The starting design is a 93-residue helical minibinder set against an anaerobic benzoate catabolism transcriptional regulator from Eubacteriales. It meets the target with helix 2, helix 3 and the long acidic loop between them. Every structure and outcome here is a computed view of the interface, and none has been measured in a laboratory.

Target sequence: MIVSEAKKIGMQIQIARKKRQLSQADLAQMVDLTPKYLSMIECGTKTPKLETLISIANALETDANSLLAGVLNTSSVVESAFFSDVIDKYQELSKRQQEKVLRLLNALITEELHEN

Starting design: QSPREQLEEYARLAPNDELEDINNAILGALDEEEEEDEEEVTEEDNEALFEAAMDSLDEELASAEESGDTENMRYALRLMRLGREAWEEKRAQ

This is the structural model for those sequences.
Amino acid sequence: MIVSEAKKIGMQIQIARKKRQLSQADLAQMVDLTPKYLSMIECGTKTPKLETLISIANALETDANSLLAGVLNTSSVVESAFFSDVIDKYQELSKRQQEKVLRLLNALITEELHEN
Amino acid sequence: QSPREQLEEYARLAPNDELEDINNAILGALDEEEEEDEEEVTEEDNEALFEAAMDSLDEELASAEESGDTENMRYALRLMRLGREAWEEKRAQ
């Protein structure tokens, strides 16, 4: 059986919701949906419109790449476990430390780009 | 007590979030047609939700059997029976 894109998106929403230990009723209330409609989204019987997907991503404090995993084609997904670990560590930093790390990262990347 | 009413009470006894979500999906599929935020929910949509919930329940039962989790197995089996009884009752109306 072919797993639809709606099913893949719904599965990622469910995974992210459960990581936050939220019930479907909790998330539905946060994004102004009925629990039934959220169930349909998570089961893949309904595809959320863009604005609804954005609201869900914001409520779950996750990004669109996480919710679209398995439906996007990207070469960087191969290294996602490594980047996920790095992102987790970055998020533990203070705002000041984050800015410092980003400036250093940008400088290093810029230098690499100029080697040619 | 109707199968639907039994499902409503049974959801509170769910041993985990997965089975609670499935119970609530079945209850949602039993609701009448209605308009939702983004689009109209039809009886075809309710049937699709019910079928998806039954598929998820089969997966949970298989997982419980593999892990030897008898509590989850008992819950899943009863939920499957109640869900089908409630669905058949709805379709008979």

On helix 2, binder Glu18 and Asp21 face a basic patch formed by target Arg17 and Lys18. The loop runs past target Thr34, Tyr37 and Lys49. On helix 3, binder Asp45 pairs with target Lys46, while binder Leu49 rests on target Met40 and Cys43. Each trial mutates the binder, beginning from the best design so far.

Trial 1 is Gly28Glu, in helix 2, where the glycine backbone hydrogen-bonds to target Lys36. The mutation is expected to reduce affinity. No reliable pose emerges, so we can only infer that a carboxylate fits poorly here despite the nearby lysine.

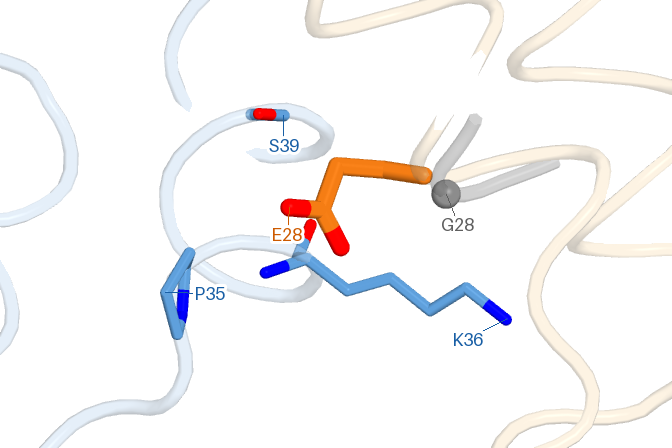
Gly28Glu is shown with the old residue in gray, the new one in orange, and target Pro35, Lys36 and Ser39 in blue. The close-ups each come from a single predicted structure, whose polar contacts are dashed; some don't hold up in repeat predictions, and the text doesn't count them.

Trial 2, Gly28Gln, replaces the same glycine beside target Lys36 with a neutral amide. This is predicted to be harmful, and the binder's placement is again uncertain. Charge alone therefore seems insufficient as an explanation: the site may disfavor long polar side chains, which are costly to withdraw from water.

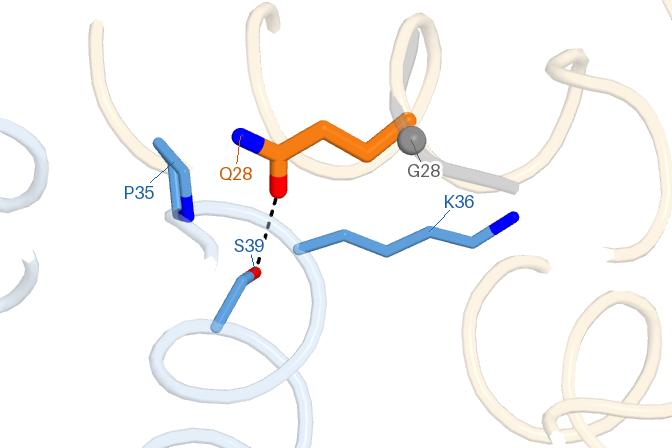
Gly28Gln appears beside target Pro35, Lys36 and Ser39.

Trial 3 makes Glu18Gln in helix 2, where the glutamate lies against target Lys18 and forms a salt bridge with it. The change is expected to enhance affinity and is carried forward. Glutamine hydrogen-bonds to the same lysine. An exposed salt bridge is often worth little, and the amide may keep a polar contact while easing repulsion among the binder's many acids.

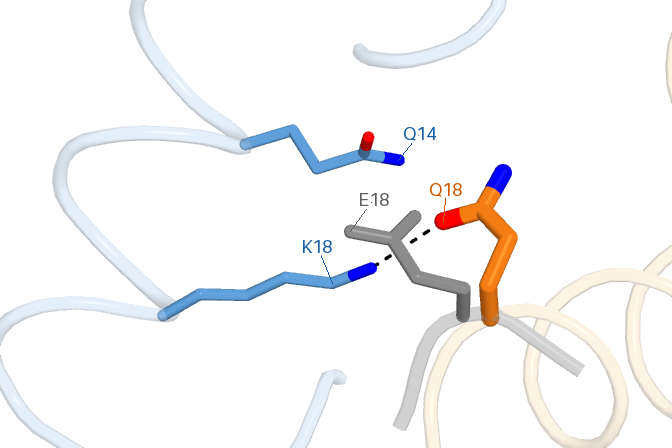
Glu18Gln is drawn with target Gln14 and Lys18.

Trial 4 combines Glu39Asp in the loop with Asn46Trp in helix 3. The glutamate hydrogen-bonds to target Tyr37 and pairs with target Lys46, and the asparagine hydrogen-bonds to target Lys36. Together the mutations are predicted to be very harmful. Asp39 merely rests against Tyr37, and Trp46 lies on target Lys36 and Met40, while binder Gly28 loses its backbone bond. The lost polar contacts may outweigh gains elsewhere in the loop, though neither mutation can be blamed alone.

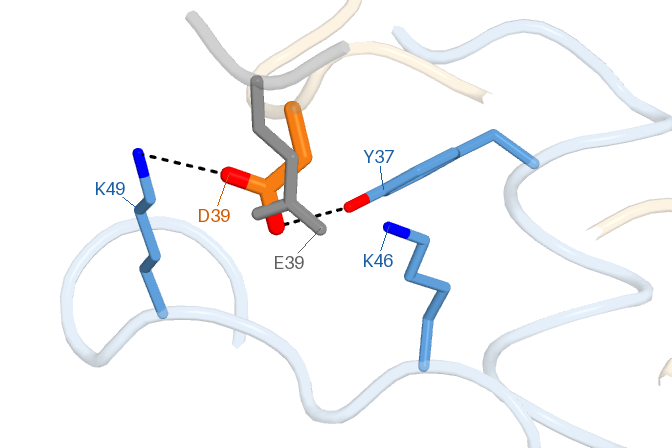
Glu39Asp is shown among target Tyr37, Lys46 and Lys49.

Trial 5 is Asp37Ser. In the best design so far, this loop aspartate touches target Leu33, hydrogen-bonds to target Thr52 and makes a backbone bond to target Lys49. Serine is expected to reduce affinity sharply. It holds no lasting contact, and binder Glu36 stops packing against target Thr34, suggesting that the aspartate helps seat this stretch of loop in this design.

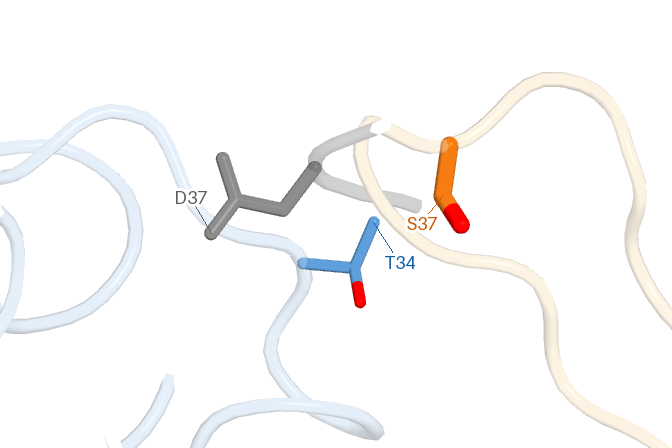
Asp37Ser is shown near target Thr34, with the old binder overlaid on the new pose.

Trial 6 pairs Gly28Phe with Glu32Pro. The glycine offers only its backbone bond to target Lys36, which the loop glutamate just grazes. The pair is predicted to be helpful, and both mutations are kept. Phe28 retains the backbone bond and spreads over target Pro35, Lys36 and Ser39, while Pro32 stays at the margin. An aromatic ring plausibly suits the proline ring and the lysine's hydrocarbon stem better than glutamate or glutamine does, though Pro32 may also contribute by stiffening the loop.

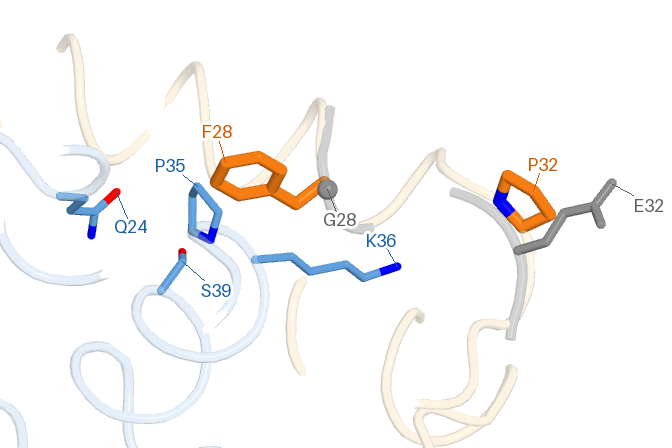
Gly28Phe and Glu32Pro appear with target Gln24, Pro35, Lys36 and Ser39.

Trial 7 brings Asp21Glu, Glu40Leu and Ser56Leu. Asp21 forms salt bridges with target Arg17 and Lys18, the backbone of loop residue Glu40 bonds to target Lys46, and Ser56 in helix 3 skims target Lys7. The set is predicted to be harmless but brings no gain, so it is not adopted. Glu21 preserves the salt bridges, while Leu40 and Leu56 only brush target Lys46 and Cys43, respectively. Position 21 apparently accepts either acid.

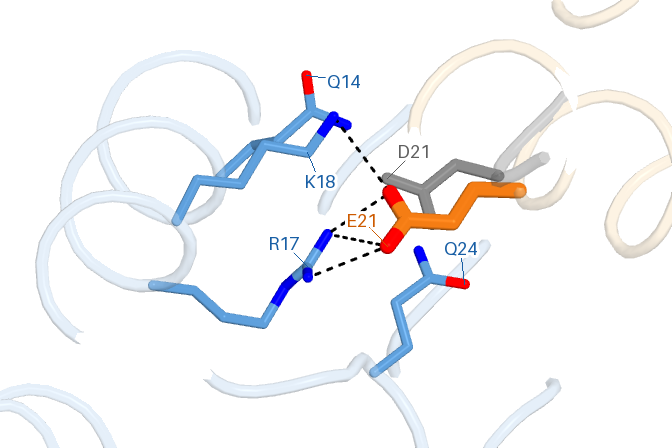
Asp21Glu is drawn with target Gln14, Arg17, Lys18 and Gln24.

Trial 8 makes Asp31Ser, at a loop position in faint contact with target Lys36, and Glu88Ala, in helix 4 with no stable target contact. Affinity is expected to stay about the same, and neither is retained. Ser31 and the backbone of binder Pro32 now hydrogen-bond to Lys36, but binder Glu38 loses a backbone bond to target Lys49. The loop may simply be trading one attachment for another.

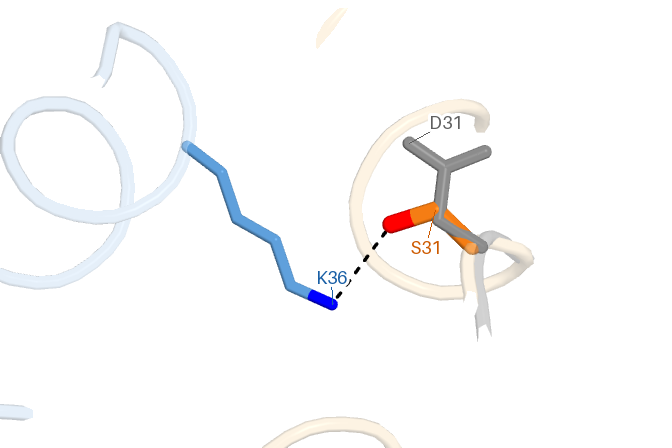
Asp31Ser is shown beside target Lys36.

Trial 9 combines Glu38Arg and Leu49Phe. The loop glutamate has its backbone bond to target Lys49, and the helix 3 leucine sits on target Met40 and Cys43. The prediction is that the pair is harmful. Phe49 reaches further, to target Lys36 and Ser39, but binder Ala48 leaves target Thr45, and Arg38 hardly meets Lys49. The ring may disturb the seating of helix 3, or the lysine may repel the arginine.

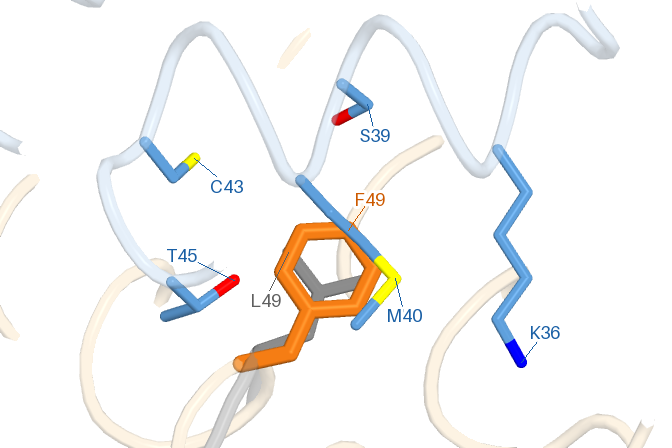
Leu49Phe appears among target Lys36, Ser39, Met40, Cys43 and Thr45.

Trial 10 introduces Asp21Trp, Glu34Tyr and Glu40Trp. Asp21 pairs with target Arg17 and Lys18, loop residue Glu34 pairs with target Lys36, and Glu40 bonds through its backbone to target Lys46. These mutations are expected to reduce affinity greatly. The complex cannot be modelled with confidence, so lost charge pairing and added bulk remain only possible causes.

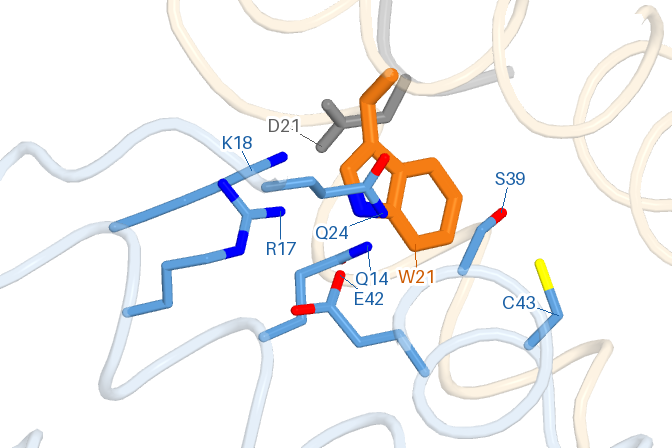
Asp21Trp is overlaid on the earlier design's pose, near target Arg17, Lys18, Gln24 and Glu42.

Trial 11 makes Gln18Leu, Asp21Leu and Glu34Thr. The original residues supply, in order, the hydrogen bond to target Lys18, the salt bridges to the basic patch and the salt bridge to target Lys36. The combination is predicted to be very harmful and yields no trustworthy pose. A likely reason is that leucines offer the patch's charged groups nothing in exchange for the water they would displace.

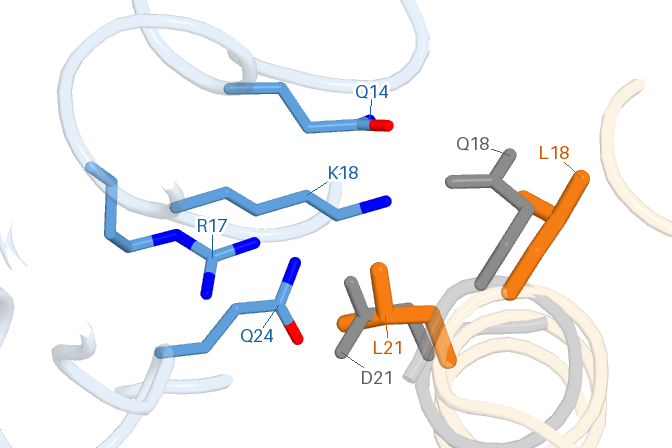
Asp21Leu and Gln18Leu are drawn with target Gln14, Arg17, Lys18 and Gln24.

Trial 12 consists of Glu36Asp, Glu40Pro and Arg91Leu. In the loop, Glu36 touches and hydrogen-bonds to target Thr34, and Glu40 has its backbone bond to target Lys46; Arg91 in helix 4 has no regular partner on the target. The set is expected to enhance affinity and becomes the best design so far. Pro40 keeps the backbone bond, while Asp36 and Leu91 make no persistent contact. The contacts do not explain the gain, although proline may hold the loop nearer its bound shape.

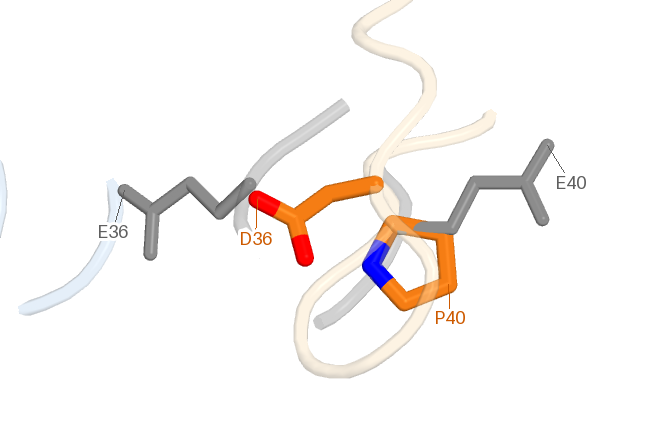
Glu36Asp and Glu40Pro are shown with the old binder overlaid on the new pose.

Trial 13 tries Gln18Glu, Asp31Asn and Pro40Ile. Gln18 hydrogen-bonds to target Lys18, Asp31 grazes target Lys36, and the Pro40 backbone bonds to target Lys46. The changes are predicted to be harmful. Glu18 regains its salt bridge, Asn31 remains peripheral, and Ile40 loses hold of the target, though binder Asp36 picks up target Thr34 and Tyr37. This agrees with trial 3 on glutamine, but removing the proline may matter too.

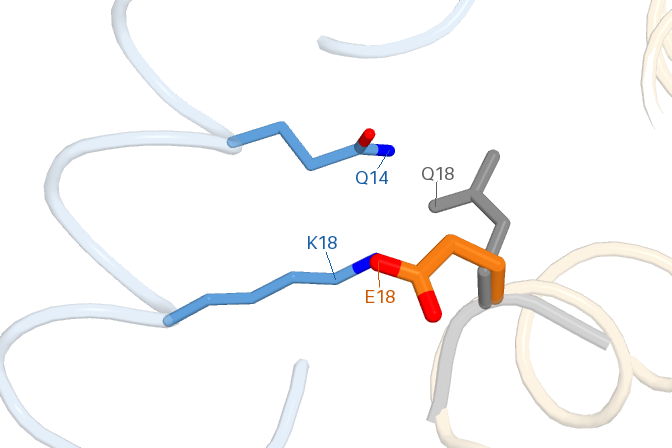
Gln18Glu appears with target Gln14 and Lys18.

Trial 14 makes Phe28Lys, Glu34Lys and Glu39Asp. Phe28 covers target Pro35, Lys36 and Ser39, Glu34 by now only brushes Lys36, and Glu39 leans on target Tyr37. Expected affinity is greatly reduced, and no dependable pose is found. Replacing the ring and placing positive charges near target Lys36 could both contribute, as could the shorter acid at position 39.

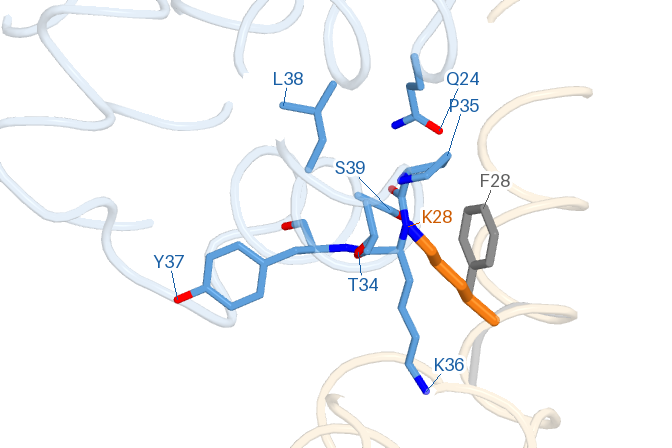
Phe28Lys is overlaid on the earlier design's pose, near target Pro35, Lys36, Tyr37 and Ser39.

Trial 15 restores starting residues through Phe28Gly, Pro32Glu and Pro40Glu. The ring lies over the surface around target Pro35, Pro32 skims target Lys36, and Pro40 bonds to target Lys46. The reversal is predicted to be harmful. Gly28 keeps only the backbone bond, and the glutamates scarcely reach those lysines. Ring packing and loop stiffness both remain plausible benefits, since they are removed together.

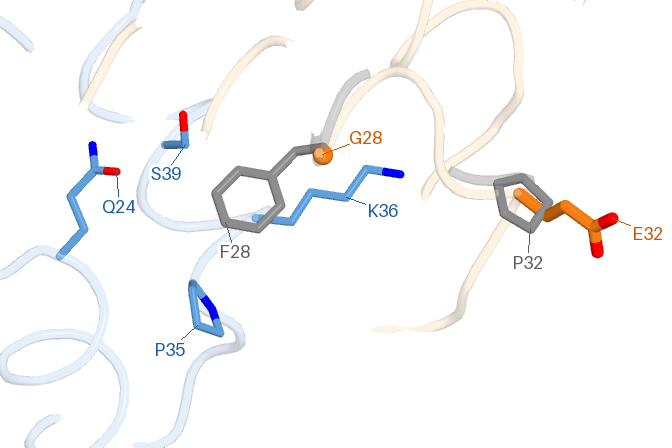
Phe28Gly and Pro32Glu are drawn with target Gln24, Pro35, Lys36 and Ser39.

Trial 16 combines Asp17Glu, Glu39Trp and Asp45Tyr. Asp17 in helix 2 lightly touches target Lys18, Glu39 rests on target Tyr37, and Asp45 forms a salt bridge with target Lys46. The set is expected to reduce affinity substantially. Glu17 lies against Lys18, Trp39 against Tyr37 and Lys46, and Tyr45 against target Met40, which binder Val41 no longer contacts. The new packing probably fails to repay the loss of the salt bridge and the valine contact.

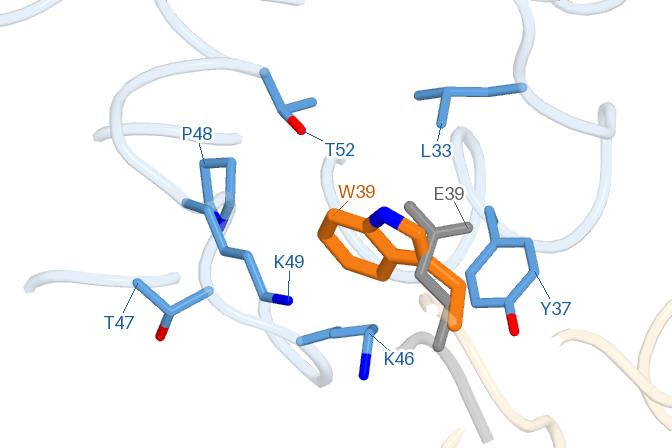
Glu39Trp is shown with target residues including Tyr37, Lys46 and Lys49.

Trial 17 is Asp21Asn alone. Besides pairing with target Arg17 and Lys18, the aspartate touches target Gln24 and sits near the like charge of target Glu42. The mutation is predicted to be very harmful. Asparagine keeps the Gln24 contact but loses the salt bridges, and a new hydrogen bond from binder Gln18 to target Gln14 does not compensate. Because the shape hardly changes, this is good evidence that the negative charge matters.

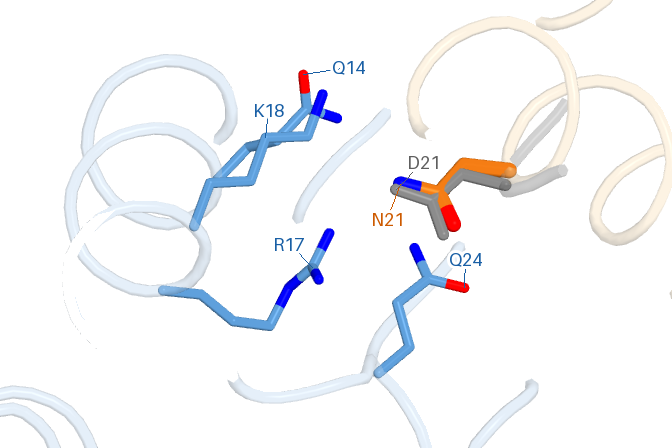
Asp21Asn appears among target Gln14, Arg17, Lys18 and Gln24.

Trial 18 makes Asp21Pro, Pro32Tyr and Glu39Asp, at residues that respectively pair with the basic patch, graze target Lys36 and lean on target Tyr37. They are expected to reduce affinity. Pro21 rests on target Gln14 and Lys18 without salt bridges, and Tyr32 stays marginal. Asp39 gains a hydrogen bond to Tyr37 and a salt bridge to target Lys46, and binder Asn24 bonds to target Gln24. These gains may partly offset the missing charge.

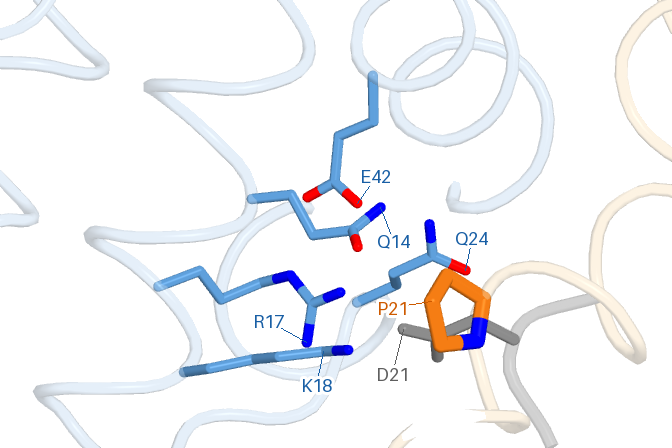
Asp21Pro is drawn with target Gln14, Arg17, Lys18, Gln24 and Glu42.

Trial 19 pairs Asp37Pro with Ser56Met. At this stage Asp37 has no consistent target contact, and Ser56 just reaches target Lys7. The pair is predicted to be harmless, with no advantage, and is not kept. Pro37 meets target Asp32 and Met56 meets target Cys43; the loop gains further contacts, while binder Asp21 slips off target Gln24. The contrast with trial 5 suggests that a loop residue's importance depends on how the loop currently lies.

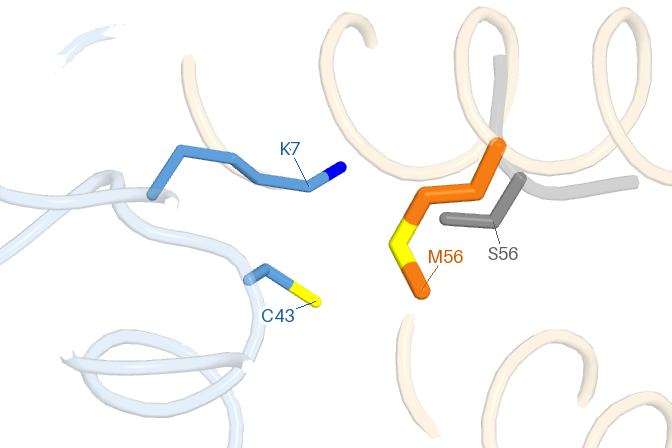
Ser56Met is shown with target Lys7 and Cys43.

The best design overall comes from trial 12 and carries Glu18Gln, Gly28Phe, Glu32Pro, Glu36Asp, Glu40Pro and Arg91Leu. Together these are expected to enhance affinity greatly over the start, and the interface is modelled with confidence.

Final design: QSPREQLEEYARLAPNDQLEDINNAILFALDPEEEDDEEPVTEEDNEALFEAAMDSLDEELASAEESGDTENMRYALRLMRLGREAWEEKLAQ

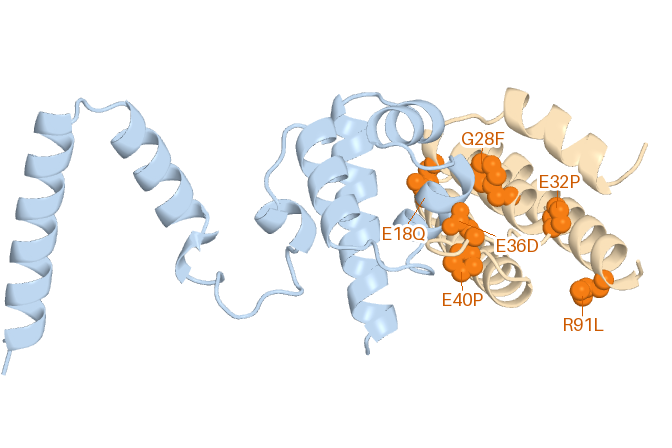
The final complex has the target in pale blue and the binder in pale orange, with side chains that differ from the start as orange spheres.

For this target, the predictions favor an acid at binder position 21, facing target Arg17 and Lys18, with a neutral glutamine beside it at position 18. Single mutations support both choices. They also favor phenylalanine at position 28, over target Pro35, Lys36 and Ser39, and prolines at loop positions 32 and 40, although these were tested only in combinations. The rest of the favored interface is inherited from the start: binder Asp45 pairs with target Lys46, binder Asn46 hydrogen-bonds to target Lys36, and binder Glu39 rests on target Tyr37. The binder's modest hydrophobic side chains Val41, Ala48 and Leu49 cover the patch formed by target Met40, Cys43 and Thr45.

The predictions disfavor removing the charge at position 21 and placing long polar side chains at position 28. Combinations that put large aromatics at binder positions 45, 46 or 49 also fare poorly, so extra packing appears to be a poor trade when it costs an existing salt bridge, hydrogen bond or snug fit.